Q: What is the target, and where is its binding site?

A: It is a stage 0 sporulation protein A homolog from Lachnospiraceae, possibly just one domain of it. The site is a mostly helical surface bordered by loops. All structures and binding outcomes here are computed predictions, and none comes from an experiment.

Q: The target sequence is: MFNLSLIEGKILKKILIVEDGVTFLGLLSHVLRNQFEIYEACGVNEALKLLENISVDLICSDYNMPGGTGLELLEQLHRSGKKIPFILMSGTEDSFVTHSVKFYGGTFCNKTDSDLLTTIRKKANCE

The starting binder, a 65-residue minibinder, is: MKEEKKELIEKVESYLEKISGKVKDPEVRLALKLLLQIARETDDLEEIRKLFRFLEKSVEKKERQ

Co-folded model of the target and the binder:
């Protein structure tokens, strides 16, 4: 006996969340974990090391982190030829950052936007 | 049940407004805004209350610093 809903849910899209704020990271991971397979990193170096061993369908990274920015992470992935969908989250909007993210093929999202979860879900499922 | 959810959301919004000028680190404020997004998606009020209480404690910890 075979259940179609089990087939549709058996392969969860994989999201890497890169965020140094433990409270925000924990909450974001909690809400998304019922729909996605969540991987967590607290900074650029941990994220890059994790990506050596796993494939993900979306990277959702904070901008300002100790040891490097999410834009630097995106730039490094771009240079390595990786075309992983990428959301850069920031609490402020800066035109240089926004244009740079688009140049490297990523998506910018303001962390204060009420659409953050919707944006993450759309990107993870569409690409 | 809808009335209880509305009251809880208003409580979170009021708390967020109260602390917005007091806590310099934006992490907890951003987490409270995310909680409001979560609350629009679920009717599990105990889960929302649990997460809110967790965030309130995070604010108390940062204010002591």
């Amino acid at each position: 006996m075979f259940n179609l809903s089990l087939i549709e849910g058996k392969i969860l899209k994989k999201i890497l969340i890169v965020e140094d704020g433990v409270t925000f990271l924990g909450l974001l991971s909690h809400v998304l974990r019922n729909q996605f397979e969540i991987y967590e990193a607290c900074g650029v170096n941990e994220a890059l090391k994790l990506l050596e061993n796993i494939s993900v369908d979306l990277i959702c990274s904070d901008y300002n982190m100790p040891g490097g920015t999410g834009l630097e992470l995106l730039e490094q992935l771009h240079r390595s030829g990786k075309k992983i969908p990428f959301i850069l989250m920031s609490g402020t909007e800066d035109s240089f950052v926004t244009h740079s993210v688009k140049f490297y093929g990523g998506t910018f999202c303001n962390k204060t936007d009420s659409d953050l979860l919707t944006t993450i879900r759309k990107k993870a499922n569409c690409e | 049940m809808k009335e209880e959810k509305k009251e809880l959301i208003e409580k979170v919004e009021s708390y967020l407004e109260k602390i917005s000028g007091k806590v310099k680190d934006p992490e907890v404020r951003l987490a409270l805004k995310l909680l409001l997004q979560i609350a629009r998606e679920t009717d599990d009020l105990e889960e929302i209350r649990k997460l809110f209480r967790f965030l309130e404690k995070s604010v108390e910890k940062k204010e002591r610093q």

How do they meet?

A: On the binder's second helix, Leu34 lies against the target's Phe24, Leu27, Leu28 and Leu117, while Glu27 hydrogen-bonds to the target backbone from Val22 to Phe24. The binder's third helix covers the target's Thr23, Leu27 and His30. Each step is compared with the parent, the best design so far.

Q: What does L30F+F54M do?

A: Computed binding goes up, making this the parent. On helix 2, Phe30 keeps leucine's contacts with the target's Phe24 and Lys111, and its larger ring also reaches Gly91 and Thr112. On helix 3, Met54 gives up phenylalanine's contact with target Thr23. Either change could be responsible.

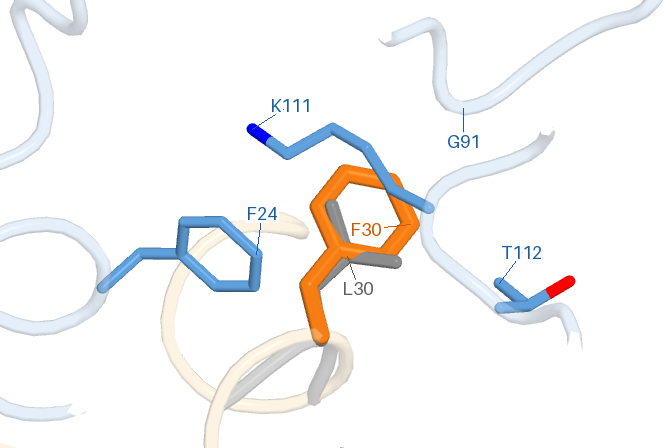
L30F beside the target's Phe24, Gly91, Lys111 and Thr112, with the old side chain gray, the new one orange and target residues blue. Each close-up shows one of several predicted models, with close polar atoms joined by dashes; the text goes by what most predictions agree on, which may be fewer bonds.

Q: And L34K, in helix 2?

A: Computed binding goes down sharply, and the binder has no reliable placement. Leu34 sits among the target's Phe24, Leu27, Leu28 and Leu117, where burying lysine's charge is probably costly.

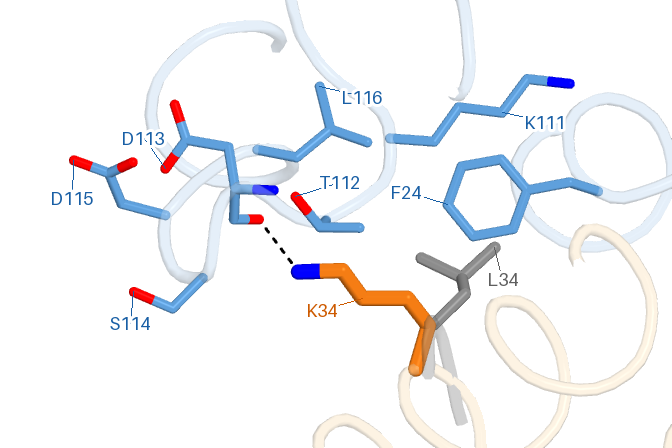
L34K with the target's Phe24 and Lys111 through Leu116.

Q: How does R29E+E41D+L55F fare?

A: Computed binding goes down. On helix 2, the shorter Asp41 loses glutamate's salt bridge to target Arg121, and Glu29 loses arginine's faint contact with target Thr112. Phe55, on helix 3, settles against target Thr23, while binder Glu27 loses its packing and a hydrogen bond there, perhaps through crowding.

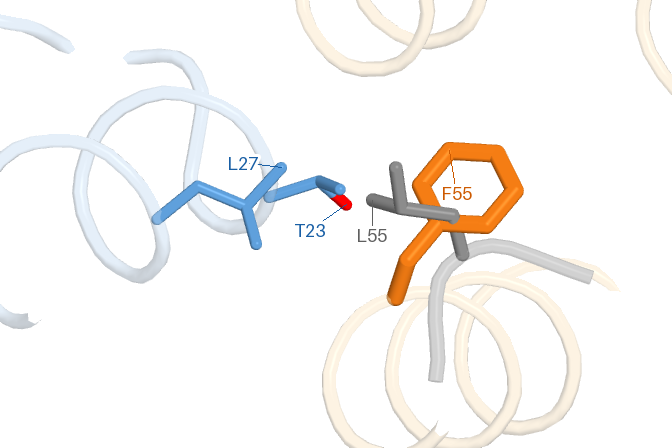
L55F near the target's Thr23 and Leu27.

Q: What about E27D, in helix 2?

A: Computed binding goes up, and the change is kept. Aspartate makes the same hydrogen bonds to the target's Val22, Thr23 and Phe24 backbone, and binder Ala31 now meets Thr23. A carboxylate suits the exposed backbone amides at the start of a helix, and the shorter side chain may hold that position with less flexibility to lose.

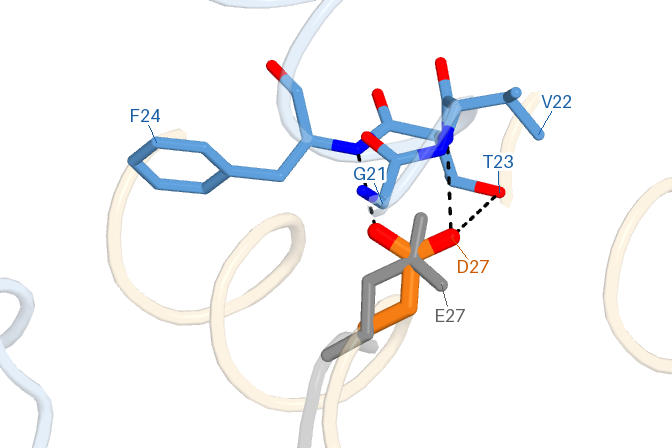
E27D beside the target's Gly21, Val22, Thr23 and Phe24.

Q: And Q37T, further along that helix?

A: Computed binding holds steady, so the parent stays. Threonine still touches the target's Ser114 and Leu117 but lacks glutamine's hydrogen bonds to the backbone of Asp113, Leu116 and Leu117. Those bonds seem dispensable here.

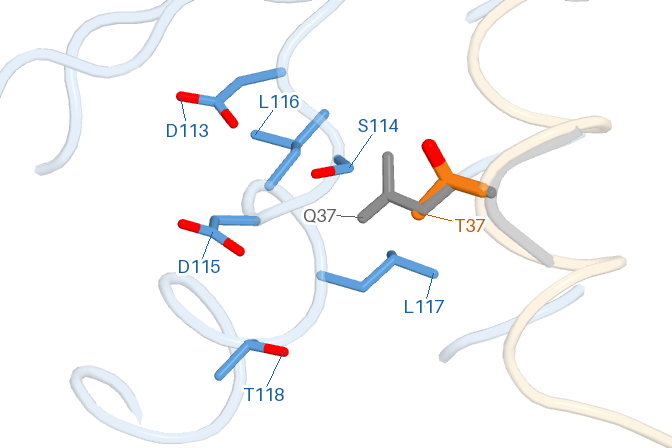
Q37T with the target's Asp113 through Thr118.

Q: What comes of R40W+E41V+E47T?

A: Computed binding goes down. Val41 cannot form the salt bridge to target Arg121, and Thr47, on helix 3, only grazes target His30, which glutamate hydrogen-bonds. Position 40 makes no lasting contact either way. The lost polar pairings are a plausible cause.

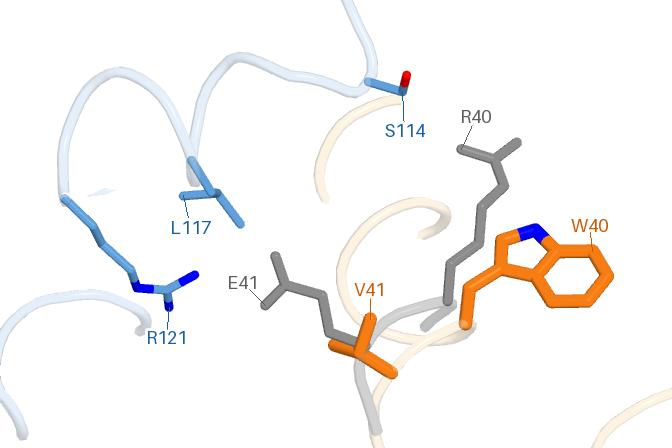
E41V and R40W near the target's Ser114, Leu117 and Arg121.

Q: What about T42E+E47M+L51A?

A: Computed binding goes up, giving a new parent. In the loop between helices 2 and 3, Glu42 gains contact with target Val31 and takes over the Arg121 salt bridge from binder Glu41. Met47 lies against the target's His30 and Val31, with a backbone hydrogen bond to His30. Ala51 gives up most of leucine's contact with target Leu27 and His30, but binder Lys50 now reaches His30, and Met54 reaches Gly26 and Leu27. The smaller residue may let helix 3 settle closer, though no change is isolated.

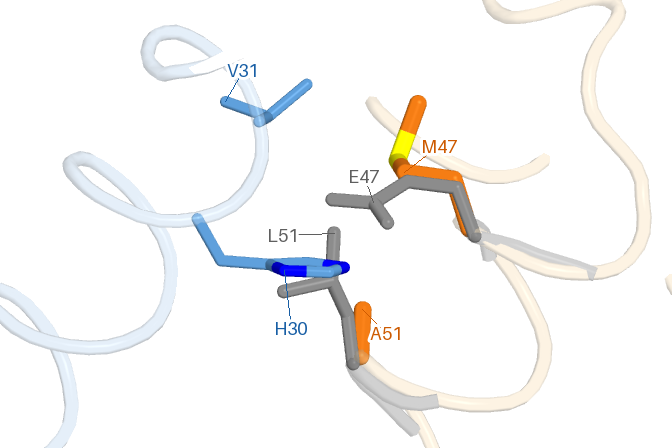
E47M and L51A by the target's His30 and Val31, with the old binder laid onto the new pose.

Q: And F30N+K33G, both in helix 2?

A: Computed binding is about the same, and neither is kept. Asn30 retains the target's Phe24 and Lys111 but loses Gly91 and Thr112, and Gly33 drops lysine's contact with Thr112. This edge of the site appears to contribute little.

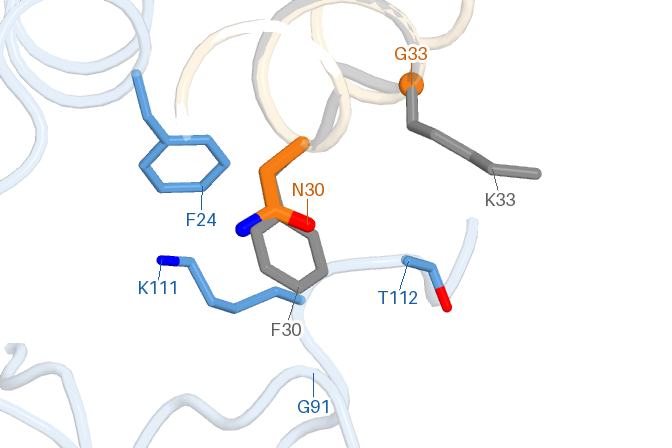
F30N and K33G near the target's Phe24, Gly91, Lys111 and Thr112.

Q: What does K18R do?

A: It leaves computed binding essentially unchanged, and the parent stands. This helix 1 position makes no lasting target contact with either basic side chain.

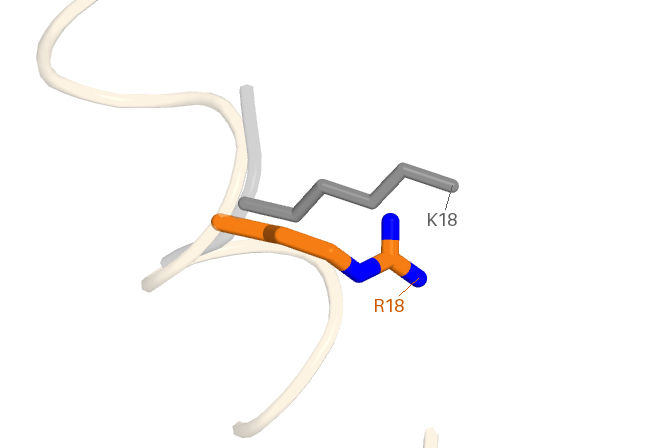
K18R, with no target residue close enough to be drawn.

Q: How about F30L+A31P?

A: Computed binding goes down. Leu30 loses target Thr112, and Pro31 adds target Phe24 to alanine's contact with Thr23. Nearby, binder Asp27 loses its contact with target Gly21 and its hydrogen bond to Val22. Since position 30 tolerates asparagine, proline is the likelier cause, perhaps by distorting helix 2.

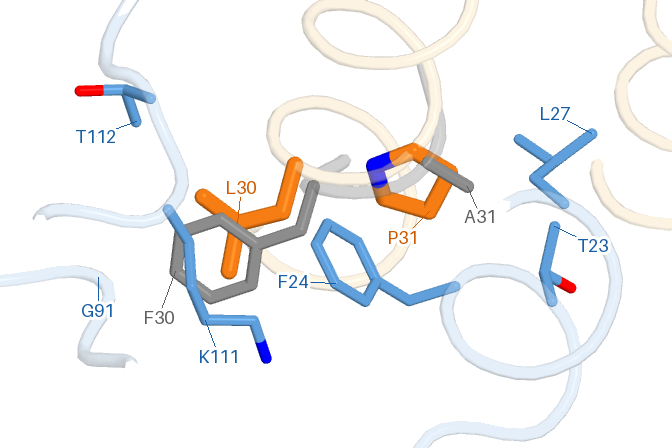
F30L and A31P with the target's Thr23, Phe24, Leu27, Gly91, Lys111 and Thr112.

Q: And V28L+L32M, on the same helix?

A: Computed binding goes up, and both carry forward. The longer Leu28 rests against target Thr23, which valine only brushes. Position 32 has no lasting target contact before or after. The added packing may explain the gain, but an effect within the binder is also possible.

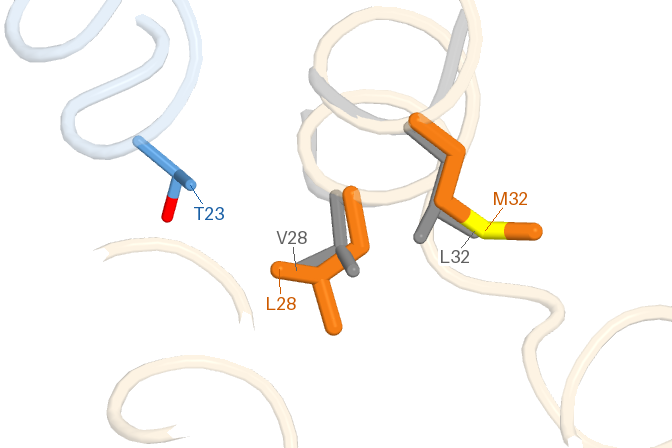
V28L and L32M with the target's Thr23.

Q: What follows from Q37E+E42W+L55F?

A: Computed binding goes down a long way. Trp42 touches the target's Val31 and Asn34 but forfeits the Arg121 salt bridge. Glu37 trades a backbone hydrogen bond with target Ser114 for one with Leu117, and brings negative charge near an aspartate-containing loop. Phe55 adds bulk against target Leu27. Any of these could contribute.

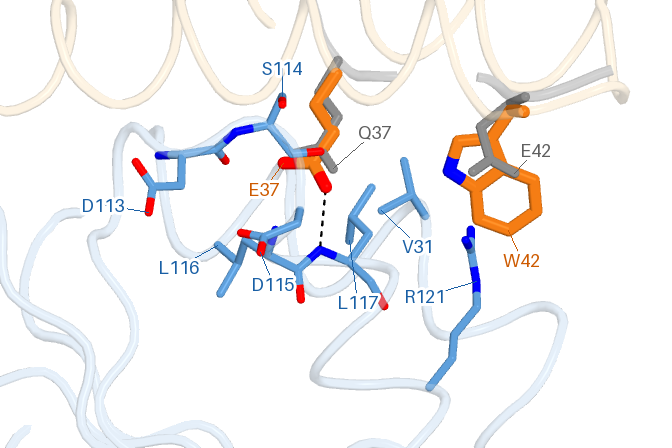
Q37E and E42W near the target's Val31, Asp113 through Leu117, and Arg121.

Q: What about A31S+Q37T?

A: Computed binding goes down steeply, with a shift in pose. Ser31 only skims target Thr23, and Thr37 moves from the target's Ser114 and Leu117 to Val31. Binder Asp27 loses its backbone hydrogen bonds to target Val22 and Thr23, pairing with Lys111 instead. Q37T alone is neutral on an earlier parent, so suspicion falls on serine's hydroxyl in a close, nonpolar spot, or on the combination.

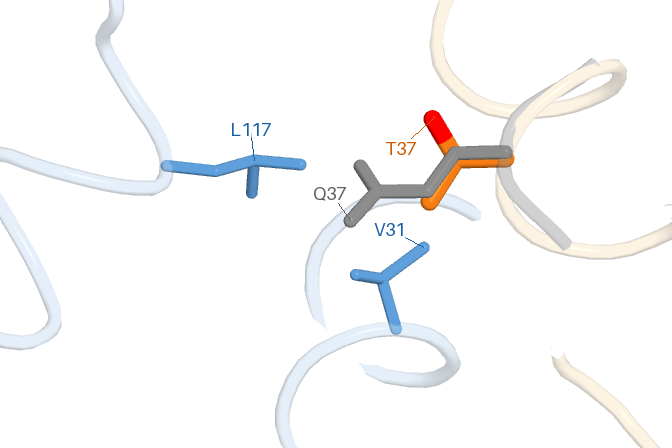
Q37T with the target's Val31 and Leu117, the old binder laid onto the new pose.

Q: And E42Q+M54G?

A: Computed binding goes down heavily, leaving no trustworthy pose. Glutamine lacks the charge that pairs Glu42 with target Arg121. Glycine removes the side chain covering the target's Gly26, Leu27 and His30, and may also loosen helix 3. The two effects cannot be separated.

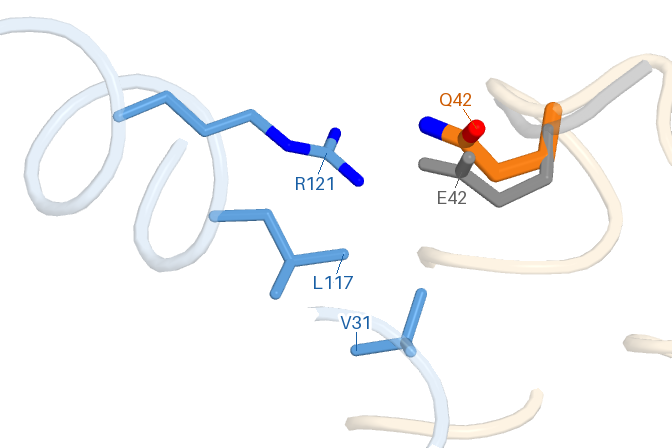
E42Q near the target's Val31, Leu117 and Arg121, with the variant laid onto the earlier design's pose.

Q: What does F30D do?

A: Computed binding stays level, so the parent is retained. Asp30 loses the target's Gly91 and Thr112, still touches Phe24 and gains a salt bridge to Lys111, which may offset the lost packing. Binder Gln37 also switches its backbone hydrogen bonding from target Ser114 to Asp113 and Leu117.

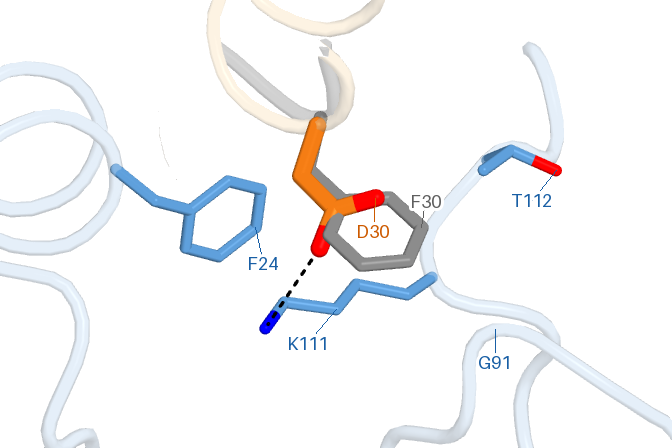
F30D beside the target's Phe24, Gly91, Lys111 and Thr112.

Q: And L28S+A51V?

A: Computed binding goes down markedly, and the binder's position becomes uncertain. Serine removes the leucine that rests on target Thr23. Valine puts a branched side chain, less suited to a helix, where alanine just clears the target's Leu27 and His30. Lost packing, crowding or both may be responsible.

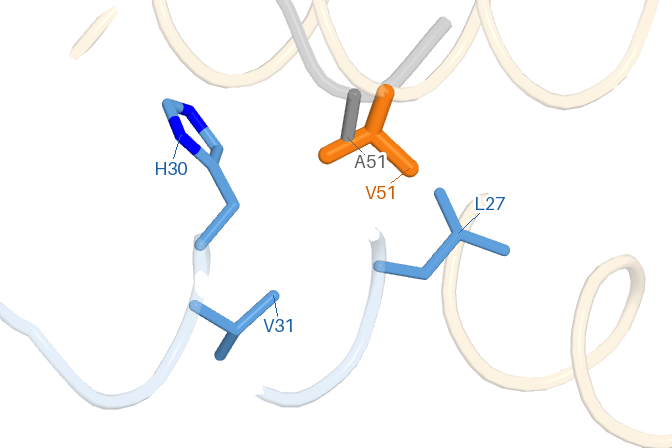
A51V near the target's Leu27, His30 and Val31.

Q: Which design is best overall?

A: The one carrying E27D+V28L+L30F+L32M+T42E+E47M+L51A+F54M. Its computed binding is far above the starting design's, and its interface is confidently predicted.

Its sequence is: MKEEKKELIEKVESYLEKISGKVKDPDLRFAMKLLLQIAREEDDLEMIRKAFRMLEKSVEKKERQ

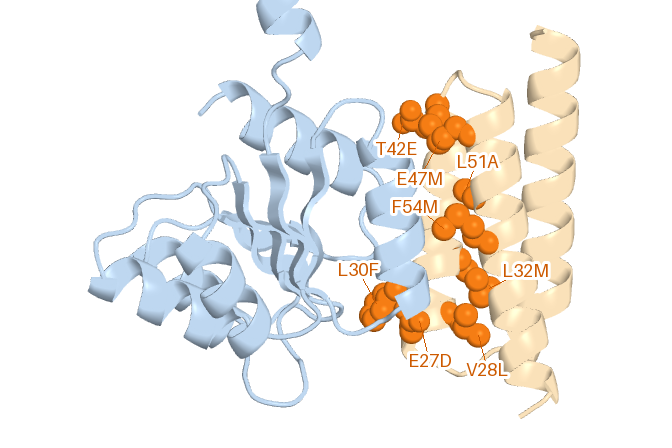
The whole final complex, with the target pale blue, the binder pale orange and side chains that differ from the start as orange spheres.

Q: What does this target want from a binder?

A: The predictions favor a nonpolar center with an acid at each end. Binder Leu34 fills the patch formed by the target's Phe24, Leu27, Leu28 and Leu117. Asp27 accepts hydrogen bonds from the target's Val22 to Phe24 backbone, and Glu42 pairs with target Arg121.

With less certainty, since these positions are changed in groups, they favor binder Leu28 and a small Ala31 against target Thr23, and Met47 and Met54 around a small Ala51 along the target helix from Gly26 to Val31. Binder position 30 accepts aromatic, polar or acidic side chains.

The clearest thing to avoid is lysine at binder position 34. Designs also fare worse whenever they lose the Arg121 salt bridge, or carry proline or serine at 31, phenylalanine at 55, glycine at 54, or serine at 28 with valine at 51, though each of these comes with other changes.